User: What surface does this nanobody cover on its target, a minor tail protein?

Target: MTVAYRLVGVDGSEWDLSDPASPVRLVSDPEGTDGPPRDAAWQENVNQGGSYYKGQQDKQNVVKMRLRFGGGRGFTADECVDAAAGFRRALGTGRDLAEFHVVDEEEQSDRWQWVRCLGYEGPSLARLRAVQYVGDTQVSLTSDSSYWSSDPLDQTWMSGNLTGHTITNAGDLAAWPQWEITGPTTSLKIGLGTDAVAIANLGPTDVLVVDTDPTCPRVHVNGDDAWAGAIGRQSWRVPAPAGESIAVSITGAAARARLVLPQQHWASIR

Starting nanobody: QVQLQESGGGLVQAGGSLRLSCAASGSSDSFDRVGWYRQAPGKQREFVAISVYLEYPYAGSVKGRFTISRDNAKNTVYLQMNSLEPEDTAVYYCNVRRRRDSYWGQGTQVTVSA

Predicted starting complex, target first:
Amino acid sequence: MTVAYRLVGVDGSEWDLSDPASPVRLVSDPEGTDGPPRDAAWQENVNQGGSYYKGQQDKQNVVKMRLRFGGGRGFTADECVDAAAGFRRALGTGRDLAEFHVVDEEEQSDRWQWVRCLGYEGPSLARLRAVQYVGDTQVSLTSDSSYWSSDPLDQTWMSGNLTGHTITNAGDLAAWPQWEITGPTTSLKIGLGTDAVAIANLGPTDVLVVDTDPTCPRVHVNGDDAWAGAIGRQSWRVPAPAGESIAVSITGAAARARLVLPQQHWASIR
Amino acid sequence: QVQLQESGGGLVQAGGSLRLSCAASGSSDSFDRVGWYRQAPGKQREFVAISVYLEYPYAGSVKGRFTISRDNAKNTVYLQMNSLEPEDTAVYYCNVRRRRDSYWGQGTQVTVSA
Repeated sequence: MTVAYRLVGVDGSEWDLSDPASPVRLVSDPEGTDGPPRDAAWQENVNQGGSYYKGQQDKQNVVKMRLRFGGGRGFTADECVDAAAGFRRALGTGRDLAEFHVVDEEEQSDRWQWVRCLGYEGPSLARLRAVQYVGDTQVSLTSDSSYWSSDPLDQTWMSGNLTGHTITNAGDLAAWPQWEITGPTTSLKIGLGTDAVAIANLGPTDVLVVDTDPTCPRVHVNGDDAWAGAIGRQSWRVPAPAGESIAVSITGAAARARLVLPQQHWASIR
Repeated sequence: QVQLQESGGGLVQAGGSLRLSCAASGSSDSFDRVGWYRQAPGKQREFVAISVYLEYPYAGSVKGRFTISRDNAKNTVYLQMNSLEPEDTAVYYCNVRRRRDSYWGQGTQVTVSA
């Protein structure tokens, strides 16, 4: 049973931090892989001891790692220094996103978070050059999310086959679909279940991209912001419920409809 | 095995536009992540743009000028580059990913003259 931890740097470089042959490796399992940090709200019981639980908020996740640089057999001093410099570049300055992946090889799962490194004290390069080893360097990766992503559901339907579909959200959280609609369209409405939003007609060369998430909605036509023209003041109210199937609601006509459903999980595995 | 072929690079004057294409062959499946990176002579490869879940993160230096898109029916990824500056001169690499599999193209040269 093997769980591997990988980083995809801001420069697209790939680092297998669980590979014993890697010049940059985990000393121990990282922290922050078992679900988000949480703040709970309590109301203390008067004259009875204890407290009444009022709810909680899931907080932005932080992955914490302790890393070893070098120390493998066959690394030259230059290889160690190059790896340390390369890893520093892969972490970036926090302005761009990296990816932190937890891979369960037995279950064939890969869950990740978008992460930023907002502060990094790298290994002593002088020591690393001299003895080809620095251990216990600490890295904290702040996630843009509380939750872990897995492969999205990605379904495409063509004209003549737009109705009668269902999707299943395999995640632990309700999910808002993203749509890509290719024109021409006629009286098109799209949504989930009985919830549907009317789309202004698209021409034959138009491509609509919609993110239905009410916290970060997006409507573009041909890459241009098109919110008011495409849907006016409407919004979607029904997400795909966690762990359940829901009917896809498409009425009217379109040349092509693509639905992408993000899937999110409490934990990095299982 | 997936193979990537970038095209559309070349020489252009500052203020001009280019459209890069990256055609994938050897797989009919969609990619969940597609991206563009670039490397100028003597510099490290850097992020330009990525498309995930119909989300399109861009490097700050190209936001508003560059647009990533894709056509899954043709297994092709595009980078539309407008308002080009000499600092955009680099070899541009396409990267596609499906689950754990990551594939890189050989790169296409973009040169922006003053």

Reply: It covers a face made mostly of strands and their connecting loops, where the target's exposed W112, W114 and V260 lie among acidic residues such as E14, E99 and D151. Numbering runs sequentially along each chain, not by an antibody scheme. All structures and binding outcomes here are computational predictions, not measurements.

User: Each variant is compared with the template, the best design so far. What does P57I do in the nanobody's CDR2, where the proline has no lasting target contact?

Reply: It is strongly favored by the calculation and becomes the template. I57 only grazes the target's L97 here, though later models place it against both L97 and W114. Isoleucine probably reaches this hydrophobic patch better, and removing proline may also free the backbone.

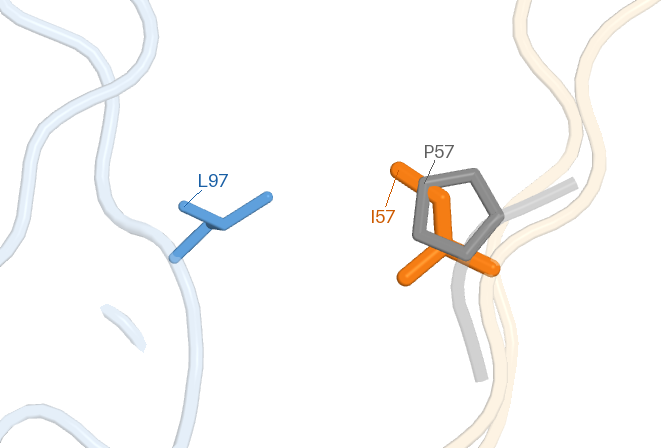
P57I near the target's L97, with the old side chain gray, the new one orange and target residues blue. The close-ups each come from a single predicted structure, whose polar contacts are dashed; the text counts only contacts that most of the models share.

User: And V34A/E55R? V34 in CDR1 has no stable contact. E55 in CDR2 hydrogen-bonds to the target's Q178 and forms a salt bridge with R218, but lies near the like-charged D211.

Reply: The pair is expected to help, and both mutations join the template. A34 makes no stable contact either, while R55 brushes the target's W114 and Q178. Relieving repulsion from D211 may outweigh the lost bonds, but neither mutation is tested alone.

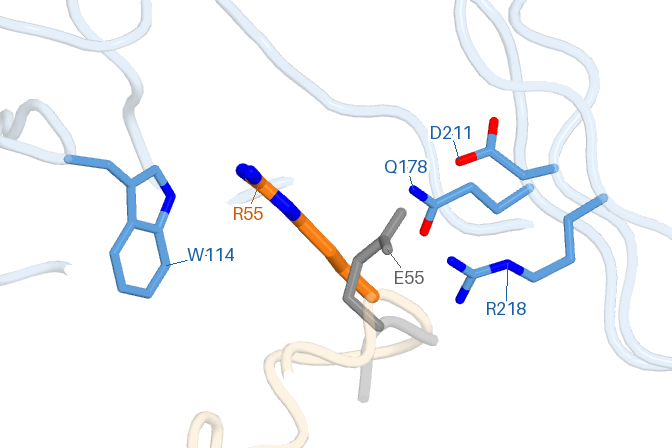
E55R with the target's W114, Q178, D211 and R218.

User: What about the reversions R55E/I57P? R55 makes those light contacts, and I57 rests against the target's L97 and W114.

Reply: This variant is much less likely to bind, by the model. E55 regains its bonds and its unfavorable neighbor, and the nanobody's L54 picks up the target's V209, but P57 loses the hydrophobic patch. Given the effect of P57I alone, that loss probably matters.

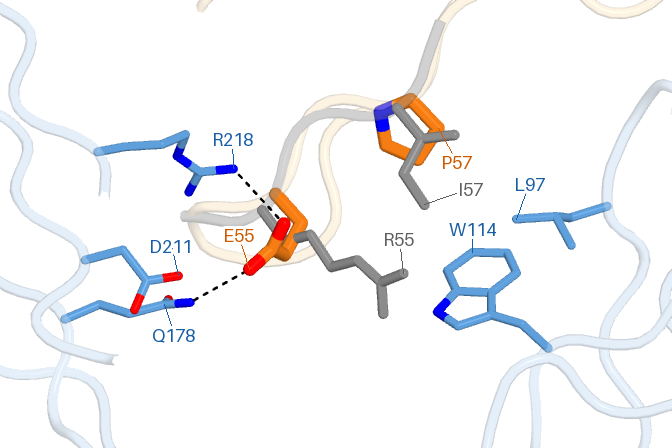
R55E/I57P with the target's L97, W114, Q178, D211 and R218.

User: How does Y56F/R100P fare? Y56 in CDR2 skims the target's V209 and R218, and R100 in CDR3 forms a salt bridge with its E105.

Reply: The prediction is essentially unchanged, so the template stays. F56 keeps the faint contacts, and P100 has no lasting partner. Elsewhere, the nanobody's I50 meets the target's W114, and its R99 pairs with the target's D110. The E105 bridge may be dispensable, or these gains may offset its loss.

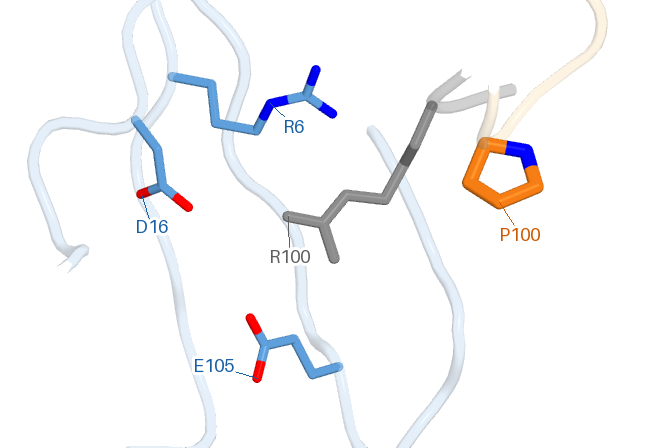
R100P with the target's R6, D16 and E105.

User: Take L54M/R100Q. L54 in CDR2 nestles against the target's Q178, W179, E180 and V260, while R100 pairs with E105.

Reply: The calculation strongly disfavors it. M54 touches the same four residues, and Q100 trades the bridge for contact with the target's V103, so the contacts offer no clear explanation. Flexible methionine may fit less snugly than branched leucine, though the two mutations cannot be separated.

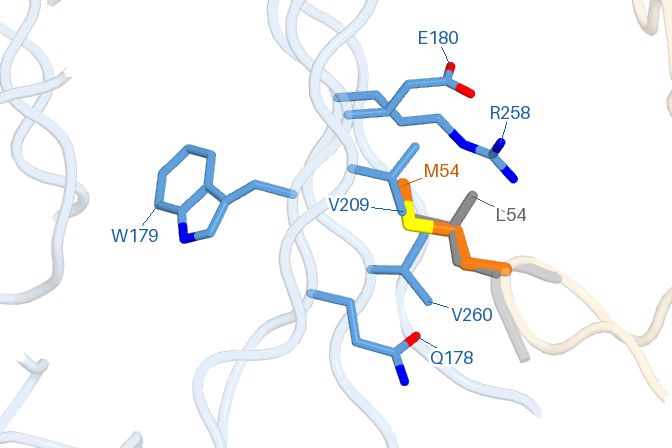
L54M with the target's Q178, W179, E180, V209, R258 and V260.

User: What happens with S30P/R33K/V52H/R55E? In CDR1, S30 has no regular partner, while R33 lies against the target's W112 and forms a salt bridge with E99. In CDR2, V52 contacts W114, and R55 brushes W114 and Q178.

Reply: Predicted binding stays about level, and nothing is carried forward. P30 gains no contact, K33 keeps only the bridge, and H52 reaches both tryptophans. E55 hydrogen-bonds to Q178, again near D211. Gains and losses may cancel, but glutamate at 55 appears tolerable in this combination.

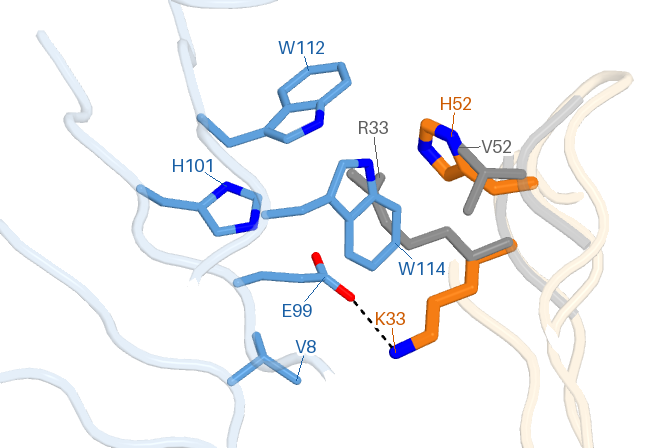
R33K/V52H with the target's V8, E99, H101, W112 and W114.

User: And S102V alone? This CDR3 serine hydrogen-bonds to the target's E14.

Reply: That mutation is expected to hurt. V102 still touches E14 but cannot hydrogen-bond through its side chain, which probably leaves the carboxylate with a poorly suited nonpolar neighbor.

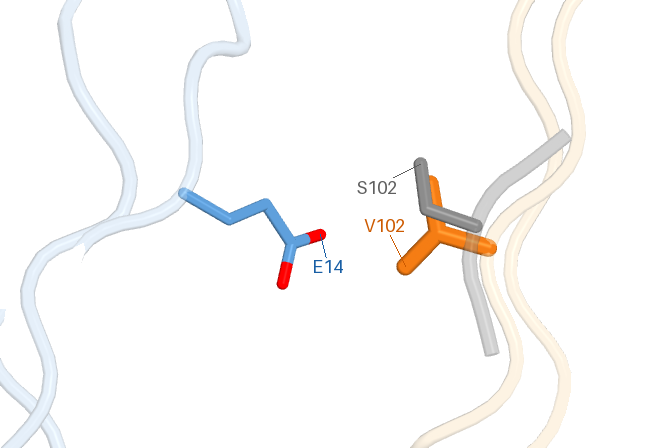
S102V beside the target's E14.

User: What does Y53V do? Y53 in CDR2 lies against the target's P152, D154 and V260.

Reply: By the model, it makes the nanobody less likely to bind. V53 retains only V260, apparently being too short to reach the other two.

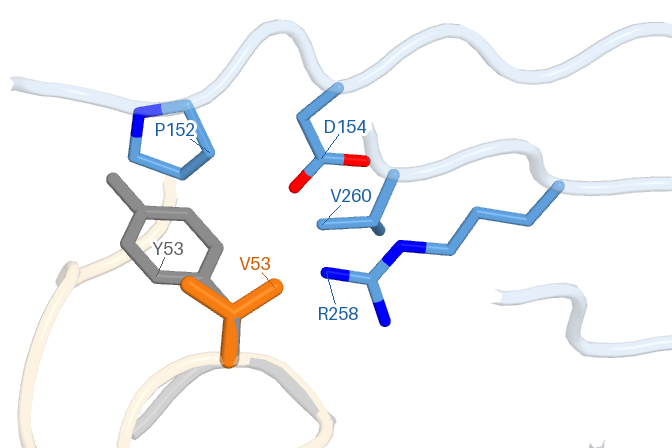
Y53V with the target's P152, D154, R258 and V260.

User: Consider R33N/Y53F/R55N/S102V. On the target, R33 contacts E99 and W112, Y53 contacts P152, D154 and V260, R55 brushes W114 and Q178, and S102 bonds to E14.

Reply: The combination is heavily disfavored by the calculation. The model cannot place the nanobody reliably, so no new contacts can be described. Removing a positive charge beside E99 and two hydroxyls may add up, but no single mutation can take the blame.

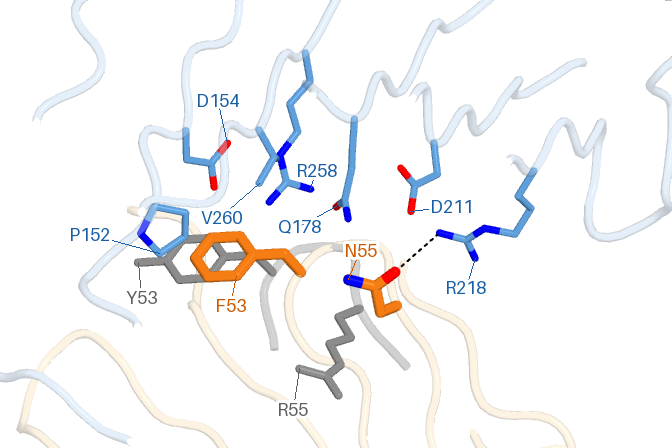
Y53F/R55N with the target's P152, D154, Q178, D211, R218, R258 and V260.

User: How about R55Y, replacing the arginine that lightly touches the target's W114 and Q178?

Reply: The calculation disfavors it. Y55 settles against Q178 but loses W114. A flexible, positive side chain may suit this spot near D211 better than a rigid ring, although glutamate's earlier showing suggests charge is not the whole story.

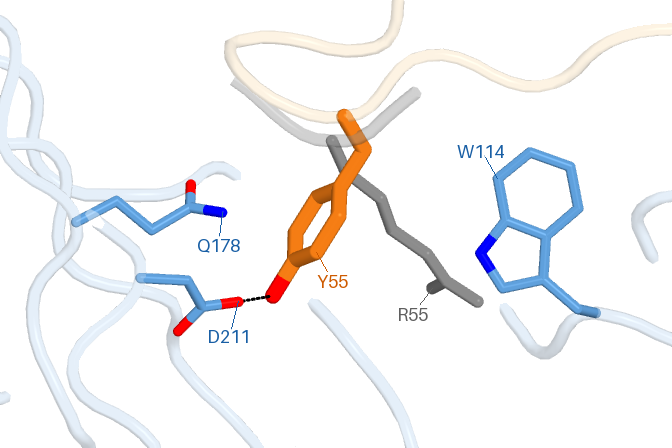
R55Y with the target's W114, Q178 and D211.

User: And Y53F by itself, at the tyrosine touching the target's P152, D154 and V260?

Reply: It is expected to hurt a great deal. F53 keeps P152 and V260 but, like valine, loses D154. Both replacements lack the hydroxyl, suggesting that it matters beside this aspartate, though no hydrogen bond between them is seen. The contacts leave unexplained why phenylalanine fares worse than valine.

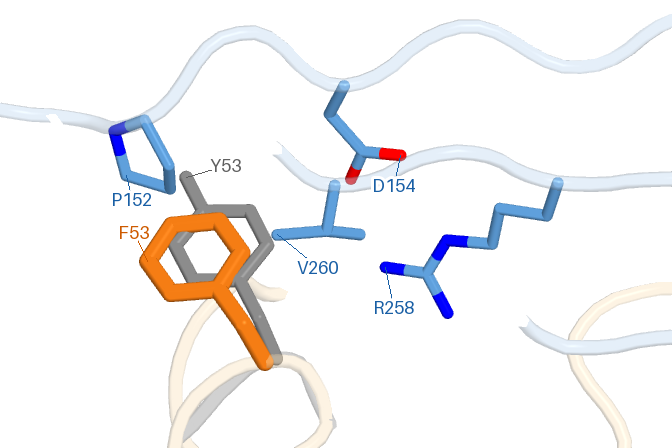
Y53F with the target's P152, D154, R258 and V260.

User: What of V52Y/Y56F/R99Y/R100F? V52 contacts the target's W114, Y56 skims V209 and R218, R99 in CDR3 has no consistent partner in the template, and R100 pairs with E105.

Reply: This variant is more likely to bind, by the model, and all four mutations enter the template. Y52 spans the target's W112 and W114, Y99 hydrogen-bonds to D151, and F100 lies across R6, V8, H101 and V103. F56 has no lasting contact. The rings plausibly bury more of the exposed strands, but the credit belongs to the set.

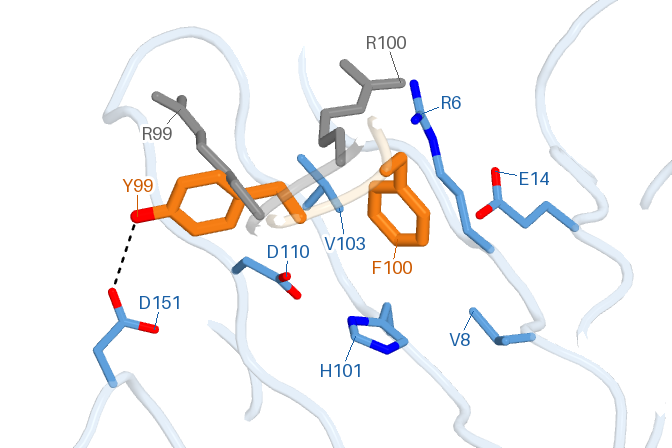
R100F/R99Y with the target's R6, V8, E14, H101, V103, D110 and D151.

User: What does L54G do to this template, where the leucine still contacts the target's Q178, W179, E180 and V260?

Reply: The calculation disfavors it sharply and finds no dependable binding arrangement. Glycine removes the whole side chain and may loosen CDR2, so leucine probably serves as an anchor.

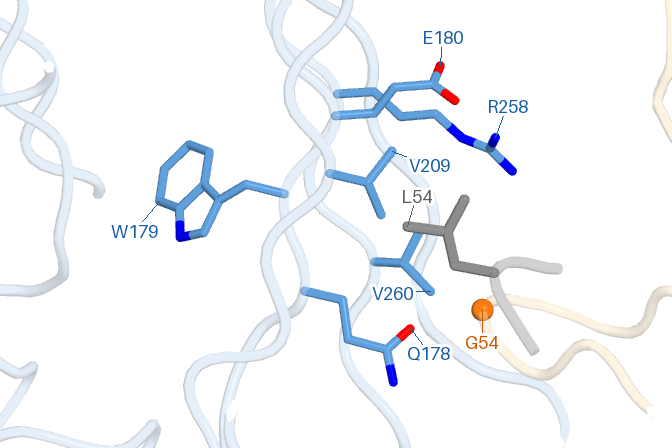
L54G with the target's Q178, W179, E180, V209, R258 and V260.

User: And Y52V/F56Y/I57P/F100R? Y52 covers the target's two tryptophans, F56 has no regular partner, I57 contacts L97 and W114, and F100 covers R6, V8, H101 and V103.

Reply: These reversions are expected to hurt severely, and the nanobody's placement is again uncertain. Giving up three hydrophobic contact sites at once is the likely cause, with their individual shares unknown.

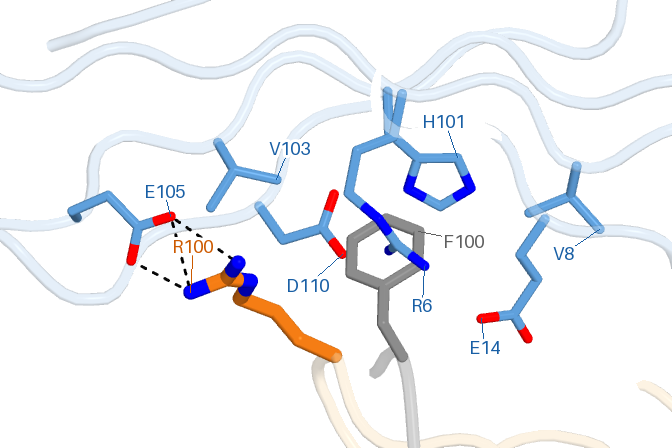
F100R with the target's R6, V8, E14, H101, V103, E105 and D110.

User: Which design is best overall?

Reply: The template carrying V34A/V52Y/E55R/Y56F/P57I/R99Y/R100F. It is far more likely to bind than the start, by the model, and its interface is predicted with confidence.

Final nanobody: QVQLQESGGGLVQAGGSLRLSCAASGSSDSFDRAGWYRQAPGKQREFVAISYYLRFIYAGSVKGRFTISRDNAKNTVYLQMNSLEPEDTAVYYCNVRRYFDSYWGQGTQVTVSA

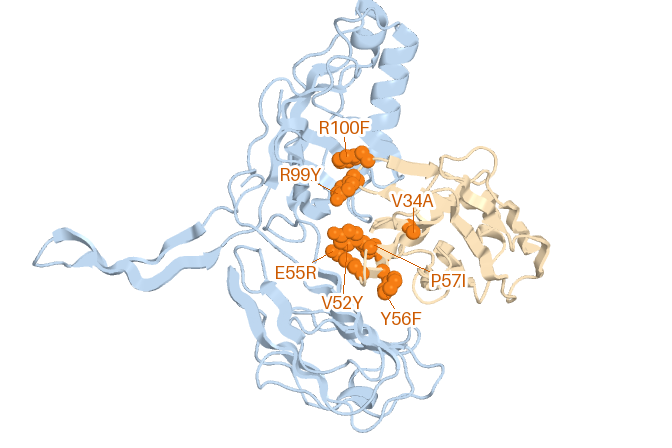
The final complex, with the target pale blue, the nanobody pale orange and side chains that differ from the start as orange spheres.

User: So what does this target want from a binder?

Reply: The predictions favor a closely fitted CDR2: tyrosine at 53 beside the target's P152, D154 and V260, leucine at 54 against Q178 through E180, and isoleucine at 57 on L97 and W114. They also favor serine at 102 for the target's E14, and arginine over tyrosine at 55. Aromatic residues at 52, 99 and 100 are favored as part of a set.

The nanobody's R33 and R97 form salt bridges with the target's E99, and its framework residues Y37, Q44, R45 and W104 keep their contacts around the target's D11, G12 and R89, though their individual importance is untested.

The predictions argue against proline at 57, glycine at 54, and replacing the hydroxyl-bearing side chains at 53 or 102 with nonpolar ones.